Researcher: The target is the probable scaffold protein gp13 of phage T7: MMTIRPTKSTDFEVFTPAHHDILEAKAAGIEPSFPDASECVTLSLYGFPLAIGGNCGDQCWFVTSDQVWRLSGKAKRKFRKLIMEYRDKMLEKYDTLWNYVWVGNTSHIRFLKTIGAVFHEEYTRDGQFQLFTITKGG

The starting binder is an antibody Fv: VH: QVQLVQSGAEVKKPGASVKVSCKAFGYTFTDPLTHWVRQAPGQGLEWVGWINLNNGETNYAQKFQGRVTMTRDTSISTAYMELSRLRSDDTAVYYCARLKQYEIGFAIWGQGTMVTVSS VL: DIQMTQSPSSVSASVGDRVTIACRASESISFFLNWYQQRPGKAPQLLIYAASKLQSGVPSRFSGSGSGTDFTLTINSLQPEDFATYYCQQLLDDLITFGGGTKLEIK

In silico complex, binder last:
């Protein structure tokens, strides 16, 4: 059973971020860290965390487990479907979801495009981070 | 220490129903699901379905759809599995099982309930 | 529906032998494969989860390997208490399935 649930603090103890998400944090010049568990949601498979994410208002974020690349095509489609359902829930509150993504995180960029992200080449941060937006109707 | 304790052995005639209980002791679960697995004499393990003890959602193996009903009583931490229109090939040991924390497998098993269906 | 095929259905081996049991999924299940040991008259016990991770209390002579569709359980230096039936199980899909089992007999 794959589902999205409130994050538990013990999720952080067993969660290992995908390599490109670690590189993205380094490119931003920050130490990778999670907010308090009460501010996060976990996409899990039978309790095992596959992704941790959340929102700061309309700014959305998520980090994937280093195990997600091992998922079968069927499991990856279910993972994406759950992310899209969460996206749709957030779009009930906000007209536009947005964030910046490191241009080197090509797998994350490809995934974002599959869930309706539009990339705005005119908006970069530090020459390394690209703005994306997600709007209703995607 | 988490334990699952099941109801006692049952003998039923074909066409009857049986209801097996599974009571949980120790309350620290990451996953809310109680699974049911059966094993006919001399045969392998067969998954029957699960019930979510938090919200009552169920998911049944196709073979049992329409004959199995899983319920729970949250006040006593107990899951139930009821199998109707019993046939002789429903003779089996019925186990309940749960995951323990982030070990994504059935780490905690009940002792099993023998259900015998004979005329 | 994901079918799990175990081989062999039975194996005879001597104490101290190395035994390998195979499990094949009909489609990729990533690493979401578990191994169980069942001694006669007892409930199954989880040995290995996530294809290769030992359950707490399981002797180090047990190991699991594989990813995708092909998985193995290996017992190094077989002991008398390892006489049992072994089952693989997938739990990636909404419908959980077990392999048919491998009965290990000690000569």

Where do they meet?

Modeller: Every structure and outcome here is a computed prediction, not a measurement. Binder residues carry HC or LC, for heavy or light chain, and are numbered sequentially along each; unprefixed residues are the target's.

The site centres on Y46, a loop residue surrounded by HC L33, HC L99, LC L91 and LC I96. HC Y102 hydrogen-bonds to T10 and D11, while HC I104 rests against F48. The light chain meets a basic patch: LC S30 and LC F31 touch R70, LC D93 pairs with K74, and LC D94 with K78.

Researcher: In the first trial, is binding lost with HC L33M/Y102W and LC S30H?

Modeller: Yes, predicted binding declines sharply. No reliable pose emerges. Tryptophan lacks the hydroxyl of HC Y102 and may fit poorly beside T10 and D11, but the other substitutions could equally be responsible.

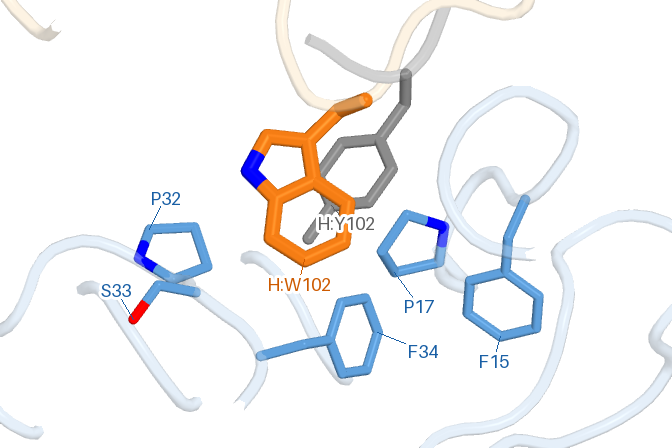
HC Y102W, old side chain gray and new orange, with target F15, P17, P32, S33 and F34 blue and the old binder overlaid on the new pose. Dashes in these pictures mark polar contacts in a single prediction; the text goes by what most predictions agree on, which may be fewer bonds.

Researcher: Is the binder improved by HC D31W and LC S30Y?

Modeller: It appears not; modelled binding is far worse. HC D31 only grazes Y46 and G47, while LC S30 hydrogen-bonds to the R70 backbone. Large rings may crowd these spots, though the new placement is too uncertain to tell.

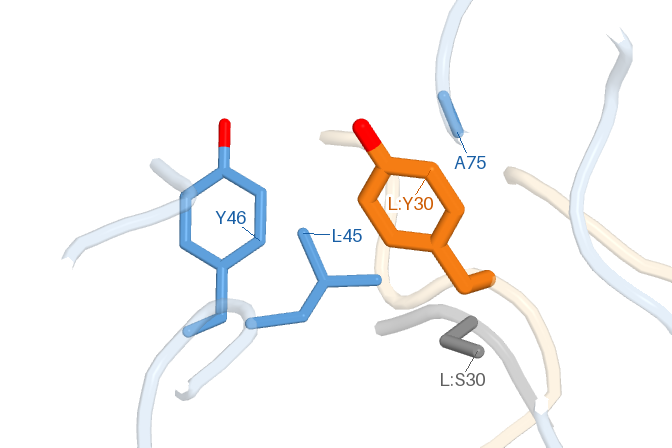
LC S30Y, overlaid in the new pose, with target L45, Y46 and A75.

Researcher: Does HC Y102E with LC D94Y/I96F beat the best design so far?

Modeller: No, it's predicted to be a poorer binder. It gives up the ring lying against V14 and P49 and the acid paired with K78. Either might matter, but no dependable new contacts show which.

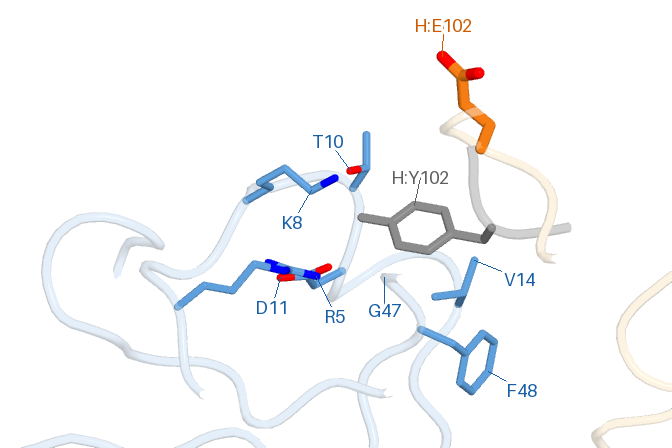
HC Y102E with target R5, K8, T10, D11 and V14.

Researcher: Estimate whether HC D31Y/P32Y with LC S30A improves, impairs or maintains binding.

Modeller: It likely impairs it greatly, and the computed pose is unresolved. HC P32 has no stable target contact, but replacing a proline could reshape its loop. Alanine also removes the LC S30 hydroxyl. These effects cannot be separated here.

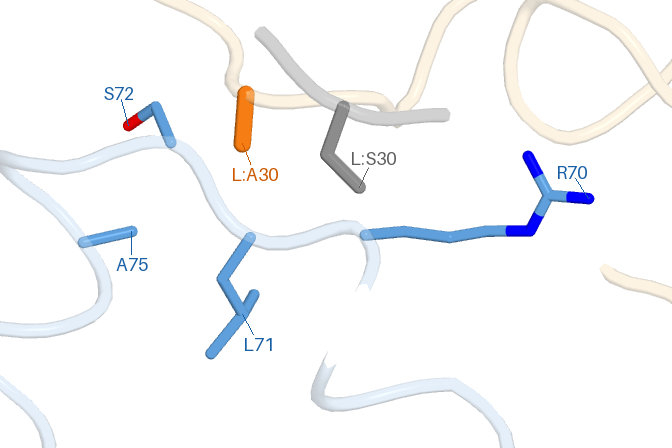
LC S30A with target R70, L71, S72 and A75.

Researcher: Is binding lower or higher after LC D93F?

Modeller: Much lower, in the prediction. LC D93 forms a salt bridge with K74, and its backbone hydrogen-bonds to Y46. With phenylalanine, the binder has no convincing placement. As the only substitution, it suggests that this position needs its charge, its small size, or both.

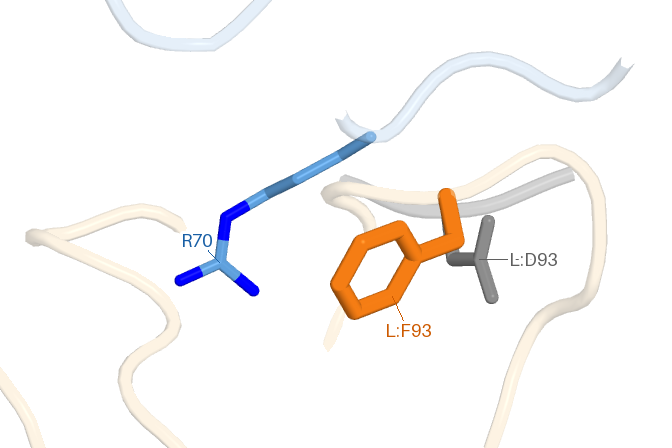
LC D93F, overlaid in the new pose, with target R70.

Researcher: Is binding lost with HC L33V and LC L91V?

Modeller: Yes, computed binding falls steeply. Both leucines press against Y46, and HC L33 also meets M1. Valine is shorter and may not reach, although there is no trustworthy pose to confirm that.

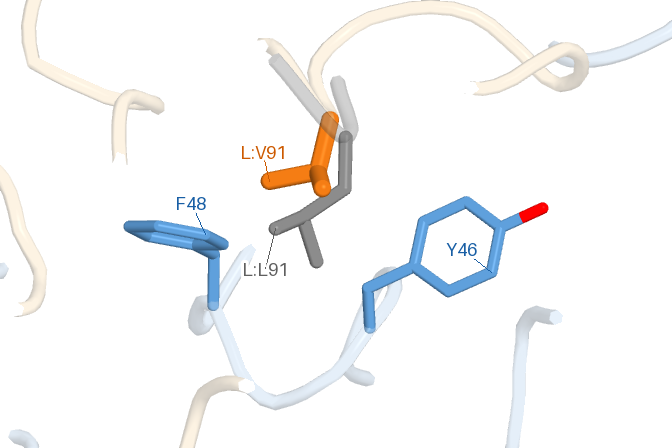
LC L91V, overlaid in the new pose, with target Y46 and F48.

Researcher: Is the binder improved by HC K100R and LC L92F/D94L?

Modeller: It appears not; predicted binding worsens. HC K100 has no lasting contact, LC L92 sits against A75, and LC D94 pairs with K78. Added bulk or lost charge could hurt, but the new arrangement is unclear.

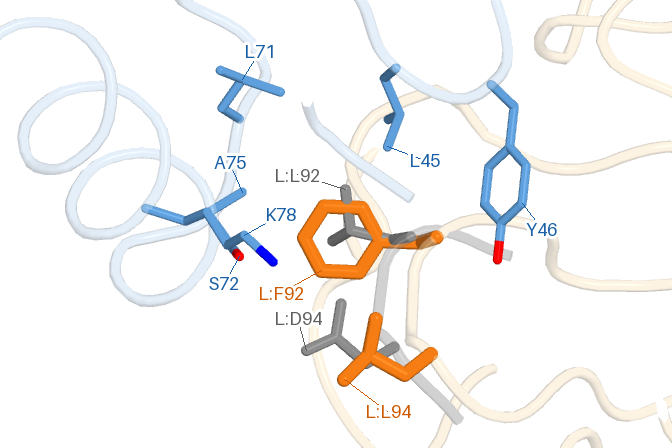
LC L92F/D94L with target L45, Y46, L71, A75 and K78.

Researcher: Is the LC F31I version better than the best design so far?

Modeller: No, they're predicted to be on par. The phenylalanine lies against Q67 and R70, whereas isoleucine meets V14 in a shifted pose. HC W50 gains packing and a hydrogen bond with Y46, while HC Y102 loses its hold on T10 and the D11 backbone. These changes may cancel out.

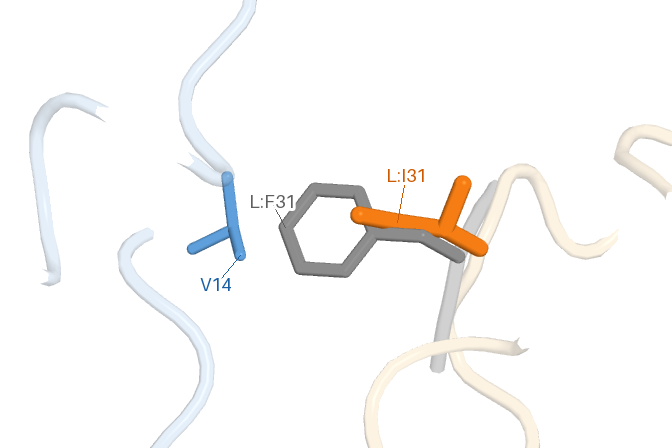
LC F31I, overlaid in the new pose, with target V14.

Researcher: What do you estimate for HC D31Y with LC F32V/I96R?

Modeller: Binding is likely maintained, in a different modelled pose. HC Y31 lies against S9 and F12 and hydrogen-bonds to the A37 backbone. LC V32 meets V14 and F48 instead of L45 and L71. LC R96 trades Y46 for T10 and a salt bridge with E13. The rearrangement brings no predicted advantage.

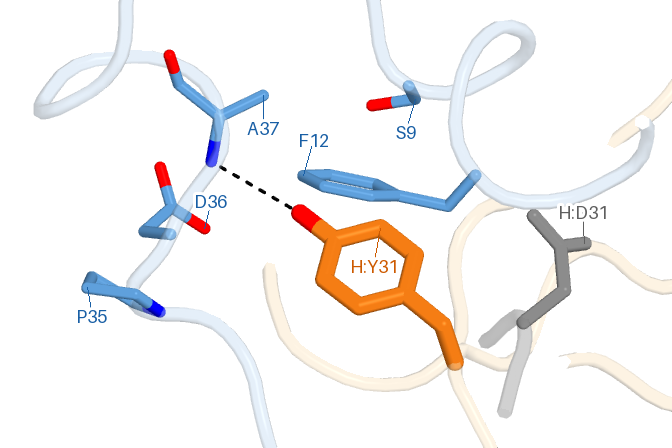
HC D31Y, overlaid in the new pose, with target S9, F12 and A37.

Researcher: Is binding lower or higher after HC D31S/K100P and LC F31M?

Modeller: It is expected to be far lower. The ring against Q67 and R70 is gone, and no clear pose remains. Neither heavy-chain position contributes much contact, but proline could distort the loop carrying HC Y102.

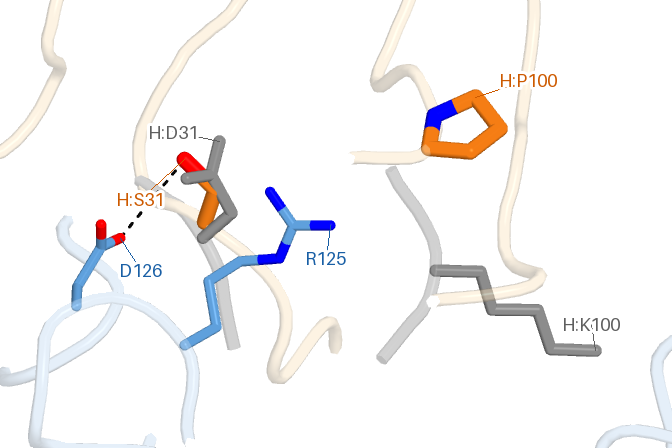
HC D31S/K100P, overlaid in the new pose, with target R125 and D126.

Researcher: Is binding lost with HC T30Q and LC D93Q/D94W?

Modeller: Yes, predicted binding drops heavily, and the placement is doubtful. HC T30 only brushes K8, so removing the acids facing K74 and K78 seems the likelier cause, consistent with LC D93F.

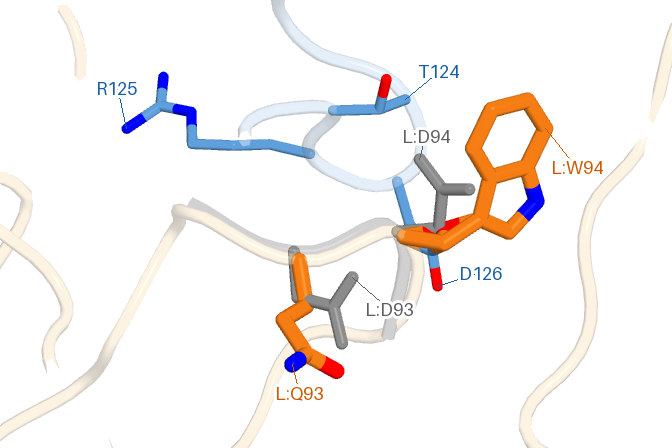
LC D93Q/D94W, overlaid in the new pose, with target T124, R125 and D126.

Researcher: Is the binder improved by HC F29S/N54R and LC F31I?

Modeller: It appears not; computed binding hardly changes. Neither new heavy-chain residue holds the target, and LC I31 only skims V14 and F48. As with LC F31I alone, the pose shifts, HC W50 gains Y46 and HC Y102 loses T10. The starting design remains the best design so far.

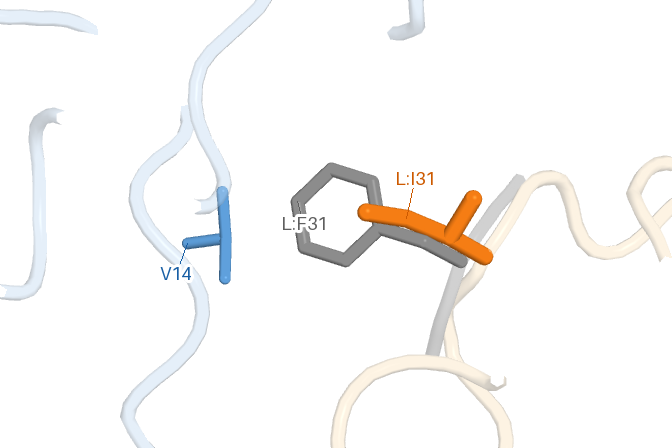
LC F31I, overlaid in this trial's pose, with target V14.

Researcher: Is the HC L99M version a better binder than that?

Modeller: Yes, it's predicted to be far better. Methionine, like leucine, rests against Y46, but HC I104 now does too. LC S28 gains a hydrogen bond to S72, and LC S30 switches from the R70 backbone to that of S72. The longer, unbranched side chain may let the interface settle more closely. This substitution is carried forward.

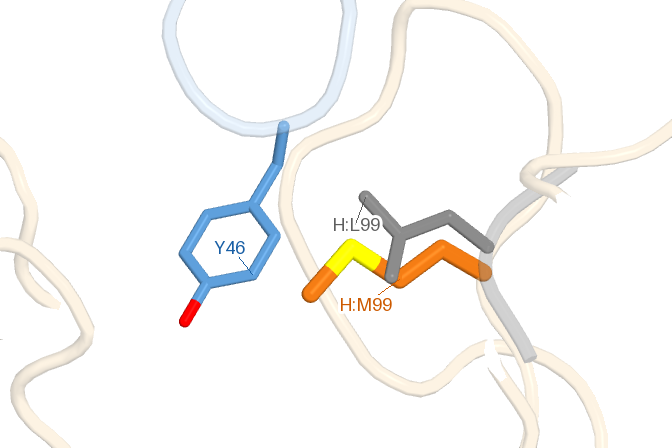
HC L99M with target Y46.

Researcher: Estimate the effect of LC S28T/L91M/D94M.

Modeller: It likely impairs binding severely, with no credible modelled pose. The substitutions alter the serine bonded to S72, a leucine against Y46 and the acid paired with K78. None can be blamed individually, and none is kept.

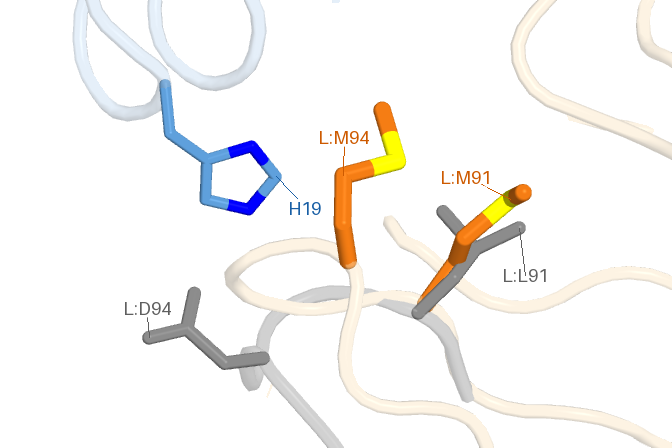
LC L91M/D94M, overlaid in the new pose, with target H19.

Researcher: Is binding lower or higher after LC F31E/D94E?

Modeller: Higher, by prediction. LC E31 replaces ring packing against Q67 and R70 with a salt bridge to R70, plausibly suiting this basic patch. LC E94 keeps its charge but only brushes K78, losing that salt bridge, and LC E27 loses its own with K74. Meanwhile HC Y102 gains F48 and HC I104 gains L45. Neither substitution is isolated, and both are kept.

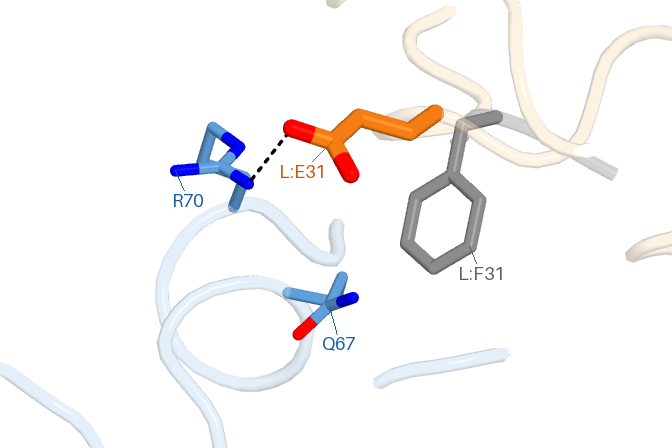
LC F31E with target Q67 and R70.

Researcher: Is binding lost with HC Q101E and LC S30A/L95D?

Modeller: No, a slight gain is predicted. HC Q101 scarcely reaches T10, whereas glutamate forms a salt bridge with K8. LC A30 stays against R70 but loses the serine's hydrogen bond to the Q67 backbone. LC position 95 has no persistent contact before or after. The new charge pair may outweigh the lost bond, and all these substitutions are kept.

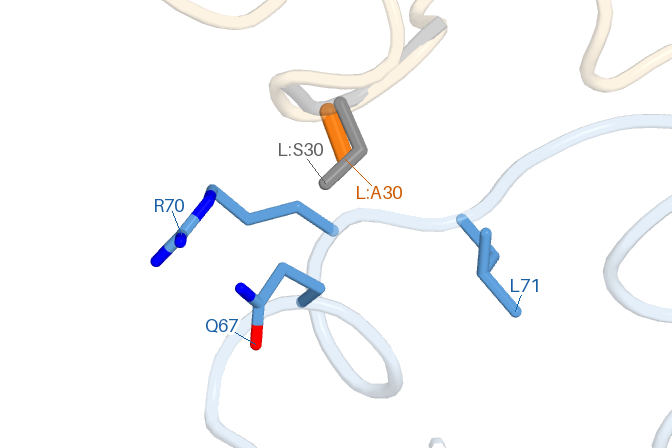
LC S30A with target Q67, R70 and L71.

Researcher: Which design is best overall?

Modeller: The one carrying HC L99M/Q101E and LC S30A/F31E/D94E/L95D. It is predicted to bind far better than the start, with moderate confidence in its interface. Its sequence is: VH: QVQLVQSGAEVKKPGASVKVSCKAFGYTFTDPLTHWVRQAPGQGLEWVGWINLNNGETNYAQKFQGRVTMTRDTSISTAYMELSRLRSDDTAVYYCARMKEYEIGFAIWGQGTMVTVSS VL: DIQMTQSPSSVSASVGDRVTIACRASESIAEFLNWYQQRPGKAPQLLIYAASKLQSGVPSRFSGSGSGTDFTLTINSLQPEDFATYYCQQLLDEDITFGGGTKLEIK

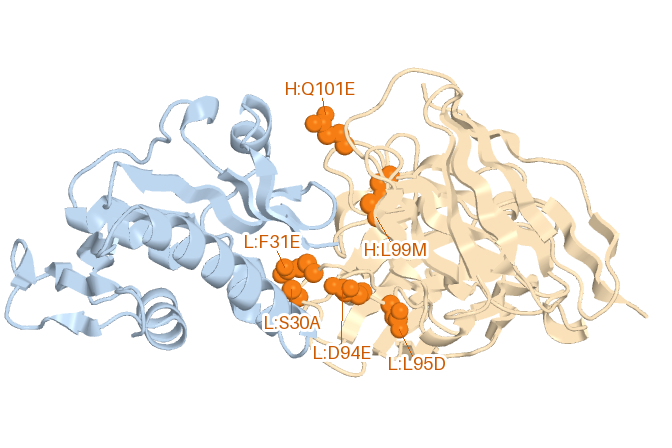
The whole final complex, target pale blue and binder pale orange, with side chains that differ from the start as orange spheres.

Researcher: What does this target want from a binder?

Modeller: The predictions favor hydrophobic side chains around Y46: HC L33, HC M99, HC I104 and LC L91. Methionine at HC 99 is the only gain traced to a single substitution. Nearby, HC Y102 combines hydrogen bonds to T10 and D11 with packing against V14, F48 and P49. LC F32 covers L45 and L50, and LC L92 covers L71 and A75.

They also favor acids facing the target's basic residues, with LC E31 at R70 and HC E101 at K8, though each arrives alongside other substitutions. Aspartate is favored over phenylalanine at LC 93, and every improved design keeps an acid at LC 94 and a small residue at LC 30.

On weaker evidence, from combined substitutions, the predictions argue against shortening the leucines around Y46, replacing HC Y102, putting a ring at LC 30, or removing the charge at LC 94.